The target is the molybdopterin synthase sulfur carrier subunit from Candidatus Lokiarchaeota.

Target sequence: MLKDFNVINIKTSFLSLLADIVGKEEISLSFDSPLTIREILVLLSSMIGRNFEENIFSSMGTLNKYIILGINGKDIRRFDGLDSIIKDGDEISFLPAIAGG

Starting antibody Fv, with heavy (HC) and light (LC) chains each numbered sequentially: VH: QVQLVQSGAEVKKPGASVKVSCKAFGYTSPSYSIHWVRQAPGQGLEWVGWIFMNVNDANYAQKFQGRVTMTRDTSISTAYMELSRLRSDDTAVYYCARAEIGRYRLDIWGQGTMVTVSS VL: DIQMTQSPSSVSASVGDRVTIACRASESIRDFLNWYQQRPGKAPQLLIYAASNLASGVPSRFSGSGSGTDFTLTINSLQPEDFATYYCQQFDYSSSTFGGGTKLEIK

Modelled complex:
Amino acid sequence: MLKDFNVINIKTSFLSLLADIVGKEEISLSFDSPLTIREILVLLSSMIGRNFEENIFSSMGTLNKYIILGINGKDIRRFDGLDSIIKDGDEISFLPAIAGG
Amino acid sequence: QVQLVQSGAEVKKPGASVKVSCKAFGYTSPSYSIHWVRQAPGQGLEWVGWIFMNVNDANYAQKFQGRVTMTRDTSISTAYMELSRLRSDDTAVYYCARAEIGRYRLDIWGQGTMVTVSS
Amino acid sequence: DIQMTQSPSSVSASVGDRVTIACRASESIRDFLNWYQQRPGKAPQLLIYAASNLASGVPSRFSGSGSGTDFTLTINSLQPEDFATYYCQQFDYSSSTFGGGTKLEIK
Repeated sequence: MLKDFNVINIKTSFLSLLADIVGKEEISLSFDSPLTIREILVLLSSMIGRNFEENIFSSMGTLNKYIILGINGKDIRRFDGLDSIIKDGDEISFLPAIAGG
Repeated sequence: QVQLVQSGAEVKKPGASVKVSCKAFGYTSPSYSIHWVRQAPGQGLEWVGWIFMNVNDANYAQKFQGRVTMTRDTSISTAYMELSRLRSDDTAVYYCARAEIGRYRLDIWGQGTMVTVSS
Repeated sequence: DIQMTQSPSSVSASVGDRVTIACRASESIRDFLNWYQQRPGKAPQLLIYAASNLASGVPSRFSGSGSGTDFTLTINSLQPEDFATYYCQQFDYSSSTFGGGTKLEIK
């Protein structure tokens, strides 16, 4: 039987249009278990609402093509993409898309 | 193959509570949500809410706020829905259904649990 | 809250007919629209997701179209197993709404 509480505290920061939708430039989040980026985006969508969710996800469940996500300033594609696991103290940022990749 | 199996039919009196279970069998994705949808006799489908299985976090339809609680026990892959202060118009079949996190569809459904609230 | 309006509420048709069922959202939901089939006494089953994508194992006689507020489900050449009730669903993780359903009956 495992009843562990691991408090994981993270910060999310938003740019431009997303900050306007959220109503602020950052949100702090706390969890009792490790989560992937995908899971955090779903939680944010649930908390913030449909306007945020539509800007983040396609109907196919992929990240919208104009959104780039970073963990501590580094693109998540350097890690495991949306399956990247978030650690305590991590900062997730929404970055402008960069053409030519 | 993935299956959702729900607890058996319940008969309750007005004012009581009911707790329905939904157990996942077979392969499941690493991360999923369980949605609860009810259907009164001869009526359409009504979304009740969902619970995130990896995190004890739930979101309820406004109509059910204050009367519904969704929980889970990940050690046995089971979600629960408890509805309190029952009244006759809560008589319905209660379905659980799965969405993989990040997917926008309910692709696996339980068999349903009939809850009858006798007046 | 988004309201989902289905029409017609019922339709009578014969095997071999083409049937079109409509679903209207009270505001734009882009293509975040699913269709479900429910046979009598059974749980619903996913038929179409993202407005136009057939779920696994769904015959090609089913098709979905639309975006924004107006969506349709079309069934070509009805088969006996298609006589069921069909529901549309607006789905996101903050809330979800089903249409009122369309019962397809044998004529």

All structures and binding effects described here are predicted by computer, and none has been measured in a laboratory.

## Trial 1: LC D92S

LC D92, in CDR-L3, rests against target R50 and lies close to target E53. What happens when it becomes serine?

Prediction: The variant is expected to bind far better than the starting design and becomes the baseline. Serine keeps the contact with target R50 and forms a hydrogen bond to target E53. The likely reason for the gain is that a favorable pairing replaces repulsion between negative charges.

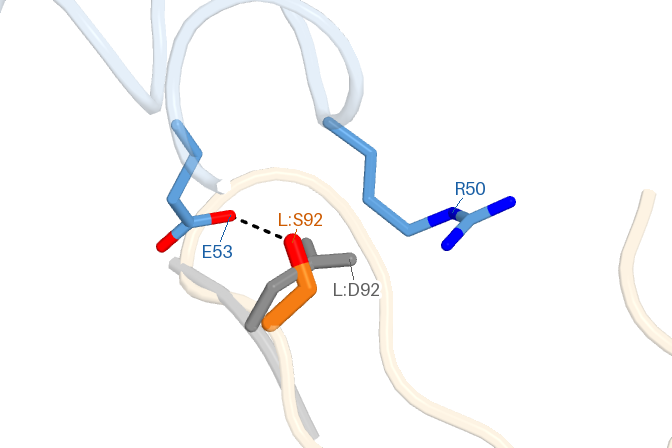
LC D92S beside target R50 and E53, with the old side chain in gray, the new one in orange and target residues in blue. Each close-up shows one of several predicted models, with close polar atoms joined by dashes; some don't hold up in repeat predictions, and the text doesn't count them.

## Trial 2: LC S92R/S94G

LC S92 touches target R50 and hydrogen-bonds to E53, while LC S94 lies against target G49. How do arginine and glycine fare in their places?

Prediction: Modelled binding is far worse, and the baseline stays. The variant cannot be placed reliably on the target. Arginine may be too bulky or be repelled by target R50, and glycine may loosen the loop.

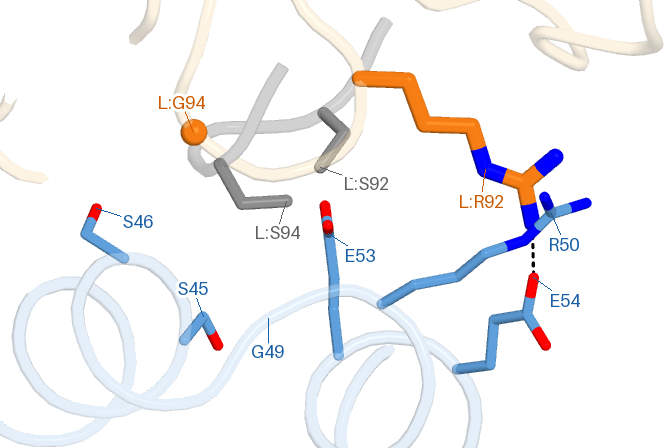
LC S92R/S94G with target S45, S46, G49, R50, E53 and E54.

## Trial 3: HC F52R

In CDR-H2, the ring of HC F52 sits against target E39 and L43. What does an arginine do here?

Prediction: This design is predicted to bind far worse and is dropped. No dependable structure of the complex emerges. Although arginine could in principle pair with target E39, its charge probably suits the nonpolar surface around target L43 poorly.

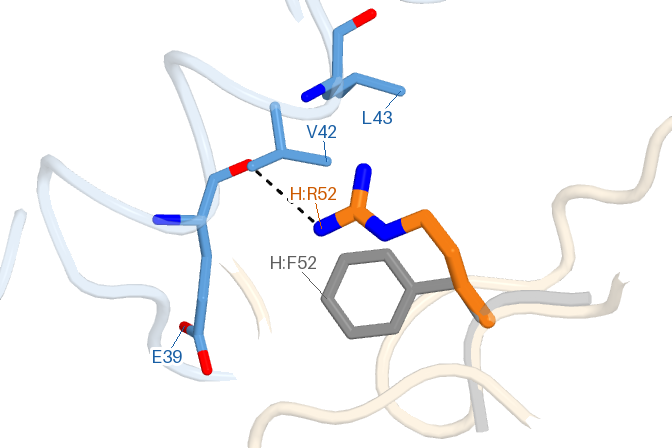
HC F52R with target E39, V42 and L43.

## Trial 4: LC I29D/N53W

LC I29, in CDR-L1, only grazes target R50 and E54, and LC N53, in CDR-L2, meets target M60. What follows if they become aspartate and tryptophan?

Prediction: Computed binding is far worse, so neither swap is kept. The binding arrangement is too uncertain to read contacts from. Aspartate may unsettle CDR-L1 or repel target E54, and tryptophan may not fit.

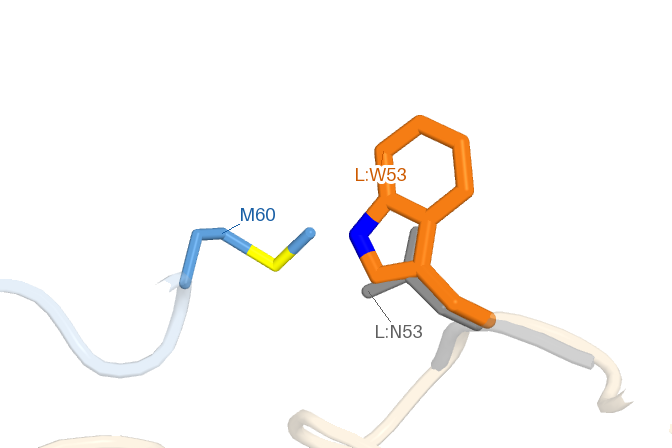
LC N53W near target M60, with the variant laid onto the baseline's pose.

## Trial 5: HC N54K/LC Q90P

HC N54, in CDR-H2, hydrogen-bonds to target E39, while LC Q90, in CDR-L3, hardly reaches target R50. How does the design respond to lysine and proline?

Prediction: It is predicted to bind better, and both swaps enter the baseline. Lysine forms a salt bridge with target E39, lies along L35 and hydrogen-bonds to the backbone of P34. Proline stays at the edge of target R50, which loses its links to LC E27 and S28. The lysine's contacts offer a plausible explanation, but this trial cannot divide the credit.

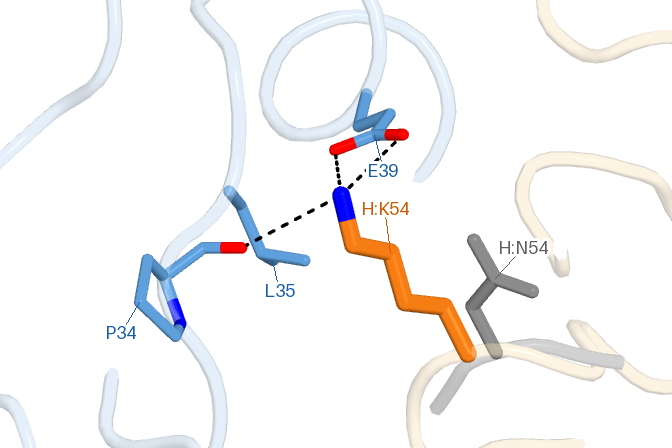
HC N54K with target P34, L35 and E39.

## Trial 6: LC I29E/Y93M

LC I29 skims target R50 and E54. LC Y93, in CDR-L3, leans on target V42 and shares a backbone hydrogen bond with E53. What is the effect of glutamate at 29 and methionine at 93?

Prediction: The pair is expected to bind far worse and is set aside. Glutamate puts a negative charge near target E54, and methionine keeps the V42 contact but loses the bond to E53. Other LC contacts with target E54, S59 and M60 also disappear. Charge repulsion and the missing ring may both contribute.

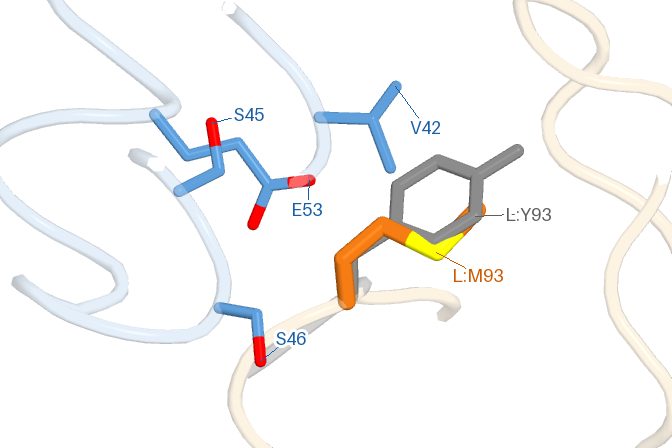
LC Y93M with target V42, S45, S46 and E53.

## Trial 7: HC Y104T/LC R30N

HC Y104, in CDR-H3, nestles against target E53, F57 and G61 and hydrogen-bonds to E53. LC R30, in CDR-L1, touches target E54 and bonds to its backbone. What comes of trying threonine and asparagine?

Prediction: Binding is predicted to be worse, and the baseline stands. Threonine scarcely reaches target E53 and S59, and asparagine only brushes E54. Both side chains are probably too short, and new LC contacts with target S46, S59 and M60 do not make up the difference.

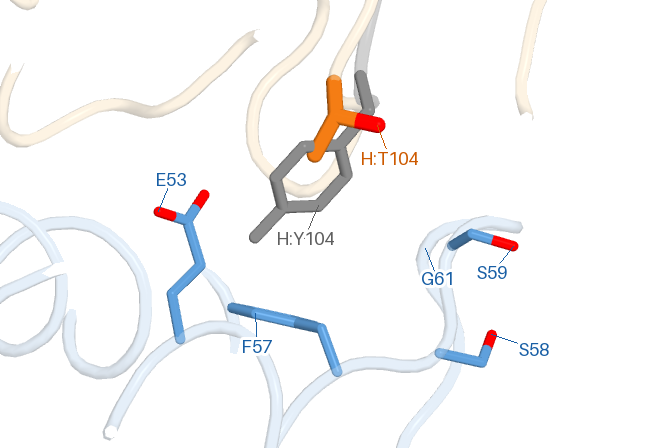
HC Y104T with target E53, F57, S58, S59 and G61.

## Trial 8: HC F52L/Y104S

HC F52 now meets target L35, E39 and L43, while HC Y104 covers target E53, F57 and G61. What if these rings give way to leucine and serine?

Prediction: Far worse binding is expected, and the swaps are discarded. Leucine retains only target L43, and serine makes just glancing contact with target S59 and G61. The loss of broad aromatic surfaces is the likely cause, though each ring's share is unknown.

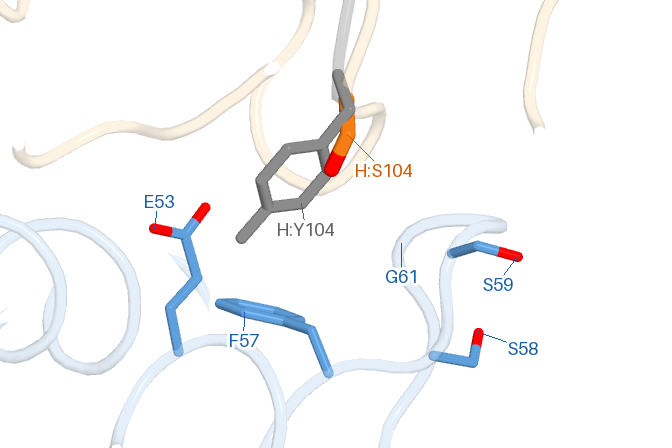
HC Y104S with target E53, F57, S58, S59 and G61.

## Trial 9: LC F91L/Y93R

In CDR-L3, LC F91 has only a marginal contact with target R50, whereas LC Y93 engages target V42 and E53. How do leucine at 91 and arginine at 93 compare?

Prediction: The variant is modelled to bind far worse and goes no further. Leucine has no stable target contact, and arginine merely grazes target S46 and E53. LC S92 also loses its hydrogen bond to target E53, which suggests that the swaps disturb how the loop sits.

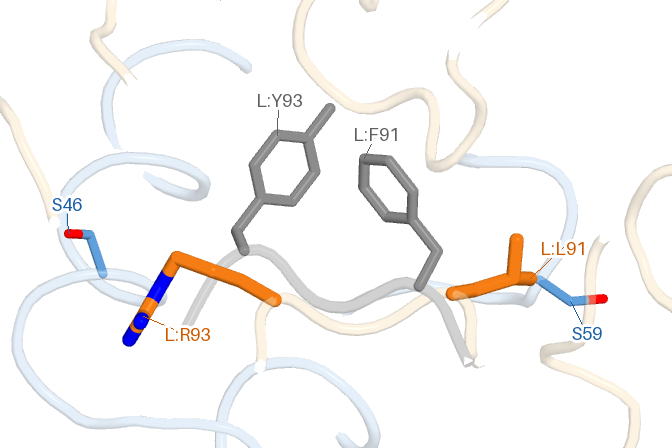
LC F91L/Y93R with target S46 and S59, with the baseline binder laid onto the new pose.

## Trial 10: HC S31D/LC Y93R

HC S31, in CDR-H1, hydrogen-bonds to target E39. What happens when it becomes aspartate while LC Y93, against target V42 and E53, again becomes arginine?

Prediction: The baseline holds, as this design is predicted to bind far worse. Arginine now contacts target V42, S45 and S46 and forms a salt bridge with E53, yet LC S92 again loses its bond to that glutamate. Aspartate trades a hydrogen bond for a like charge beside target E39. These costs apparently outweigh the new salt bridge.

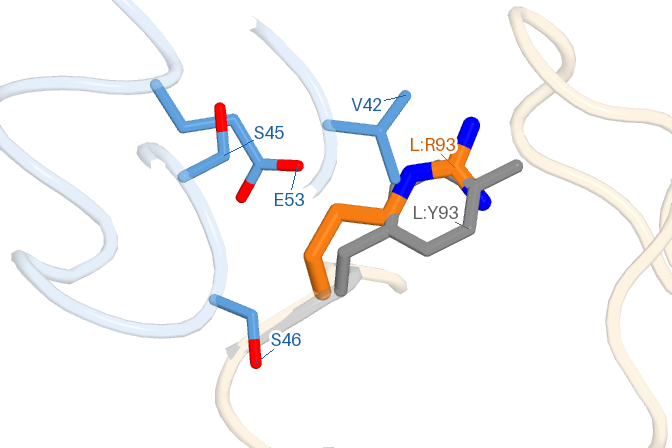
LC Y93R with target V42, S45, S46 and E53.

## Trial 11: HC W50N/D57Y

In CDR-H2, HC W50 rests on target V42 and S46, and HC D57 lies against target L43. What do asparagine at 50 and tyrosine at 57 bring?

Prediction: The design is predicted to bind better and becomes the baseline. Asparagine makes no lasting target contact, but tyrosine spreads across target L43, S46 and M47. HC F52 exchanges target L35 and E39 for V42 and S46, and HC V55 reaches target F31. A ring probably suits this largely nonpolar patch better than a carboxylate, and removing the tryptophan may give HC F52 room. Neither swap is tested alone.

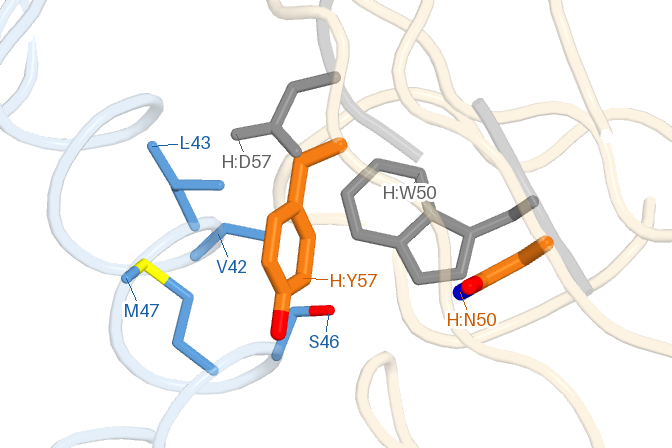
HC W50N/D57Y with target V42, L43, S46 and M47.

## Trial 12: HC I101Y/LC S95Y

HC I101, in CDR-H3, fits against target R38, E39 and V42, while LC S95, in CDR-L3, just brushes target R50. What if both become tyrosine?

Prediction: Computed binding is worse, and neither swap is retained. HC Y101 touches target E39 and V42 but no longer R38, and LC Y95 finds no consistent partner. Target R50 loses a backbone hydrogen bond with LC P90 while gaining links to LC E27 and S28. The rings may fit less well, but these mixed changes give no clear explanation.

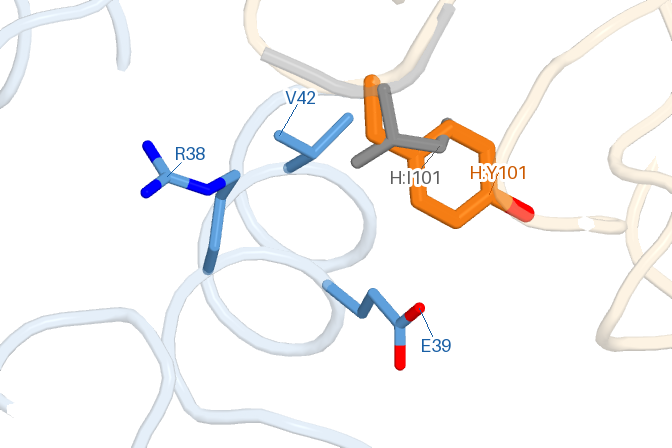
HC I101Y with target R38, E39 and V42.

## Trial 13: HC G102S/LC S28D

HC G102, in CDR-H3, lies at the fringe of target R38, V42, M60 and G61. LC S28, in CDR-L1, grazes target E54. How do serine at 102 and aspartate at 28 affect the design?

Prediction: It is expected to bind about as well, and the baseline is unchanged. Serine touches and hydrogen-bonds to target R38, while aspartate remains peripheral. Target R50 gains contact with LC S92 but loses its bond with LC P90. The effects may cancel, or the new hydrogen bond may do little more than replace one to water.

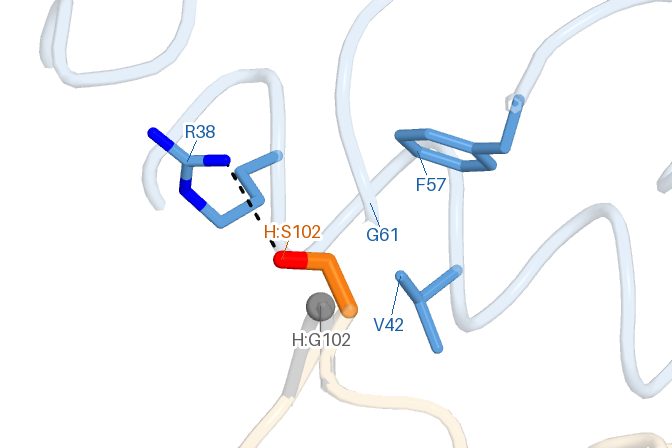
HC G102S with target R38, V42, F57 and G61.

## Trial 14: HC F52Y/Y57R

HC F52 covers target V42, L43 and S46, and HC Y57 covers target L43, S46 and M47. What results from tyrosine at 52 and arginine at 57?

Prediction: Worse binding is predicted, so the swaps are left behind. Tyrosine preserves the phenylalanine's contacts, and arginine keeps target L43 and M47 but loses S46. Target S46 also loses its hydrogen bonds with HC N59 and LC Y93. A poorer fit around that serine is a plausible reason, and either swap could cause it.

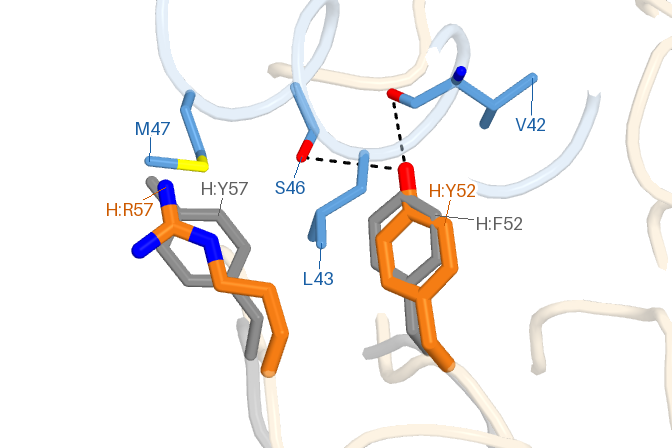
HC F52Y/Y57R with target V42, L43, S46 and M47.

## Trial 15: HC K54N/Y104F

HC K54 lies along target L35 and forms a salt bridge with E39. HC Y104 sits against target E53, F57 and G61, with a hydrogen bond to E53. What happens when 54 returns to asparagine and 104 becomes phenylalanine?

Prediction: Modelled binding is about the same, and the baseline remains. Asparagine hydrogen-bonds to target E39, and phenylalanine keeps the ring contacts without the hydrogen bond. Unless the swaps offset each other, the ring matters more than its hydroxyl, and lysine may not account for the gain in trial 5.

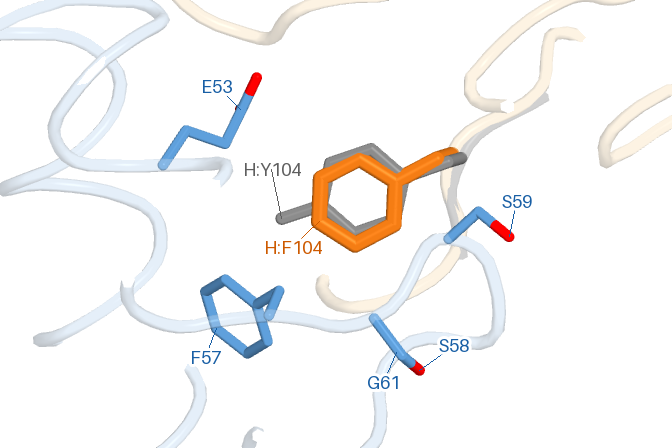
HC Y104F with target E53, F57, S58, S59 and G61.

## Trial 16: HC G102Q/Y104I

HC G102 only skirts target R38 and its surroundings, while HC Y104 engages target E53, F57 and G61. How do glutamine and isoleucine fare?

Prediction: This variant is predicted to bind worse and is not adopted. Glutamine touches and hydrogen-bonds to target R38, but isoleucine retains only target G61, and HC F52 loses target L43. Together with the other swaps at HC 104, this suggests that the site favors a flat ring over a side chain that is merely nonpolar.

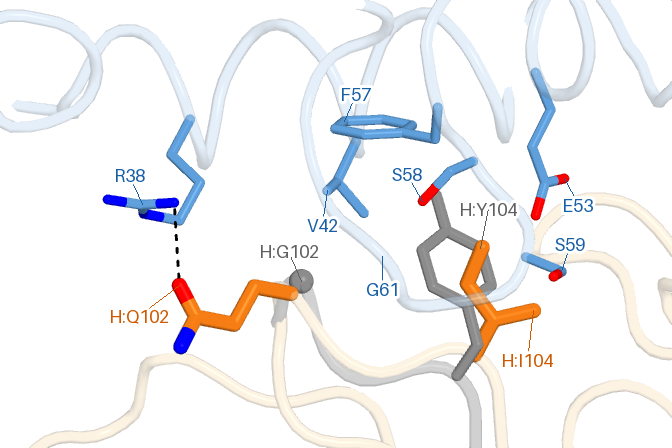
HC G102Q/Y104I with target R38, V42, E53, F57, S58, S59 and G61.

## What the predictions favor

The best design overall comes from trial 11. It carries HC W50N/N54K/D57Y and LC Q90P/D92S, has a confidently modelled interface, and is predicted to bind far better than the start.

Final sequence: VH: QVQLVQSGAEVKKPGASVKVSCKAFGYTSPSYSIHWVRQAPGQGLEWVGNIFMKVNYANYAQKFQGRVTMTRDTSISTAYMELSRLRSDDTAVYYCARAEIGRYRLDIWGQGTMVTVSS VL: DIQMTQSPSSVSASVGDRVTIACRASESIRDFLNWYQQRPGKAPQLLIYAASNLASGVPSRFSGSGSGTDFTLTINSLQPEDFATYYCQPFSYSSSTFGGGTKLEIK

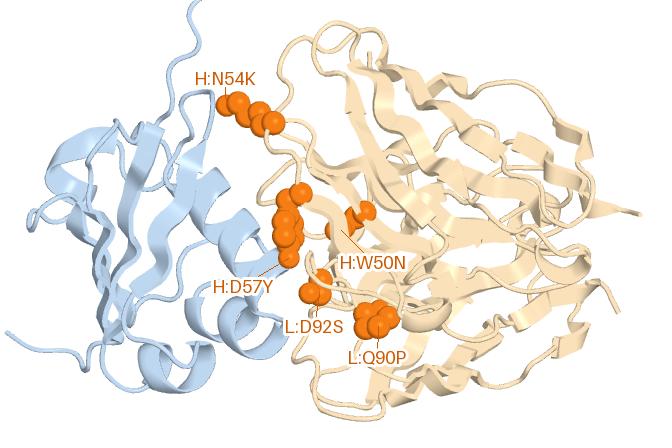
The whole final complex, with the target in pale blue, the binder in pale orange and side chains that differ from the start as orange spheres.

The clearest preference is for a small, neutral hydrogen-bond donor at LC 92, facing target E53, where serine alone brings a large predicted gain over aspartate. Target E39 likewise appears to favor donors, with serine at HC 31 and lysine or asparagine at HC 54.

Across target V42, L43, S46 and M47, the predictions favor aromatic rings at HC 52, HC 57 and LC 93, with isoleucine nearby at HC 101. Against target E53, F57 and G61, they favor tyrosine or phenylalanine at HC 104. Most of these preferences rest on paired swaps and are therefore less certain.

The predictions argue against placing acidic side chains close to target E39, E53 or E54, although a peripheral aspartate at LC 28 seems tolerated. They also disfavor trading the interface rings for smaller side chains or for arginine, even when a target glutamate is within reach.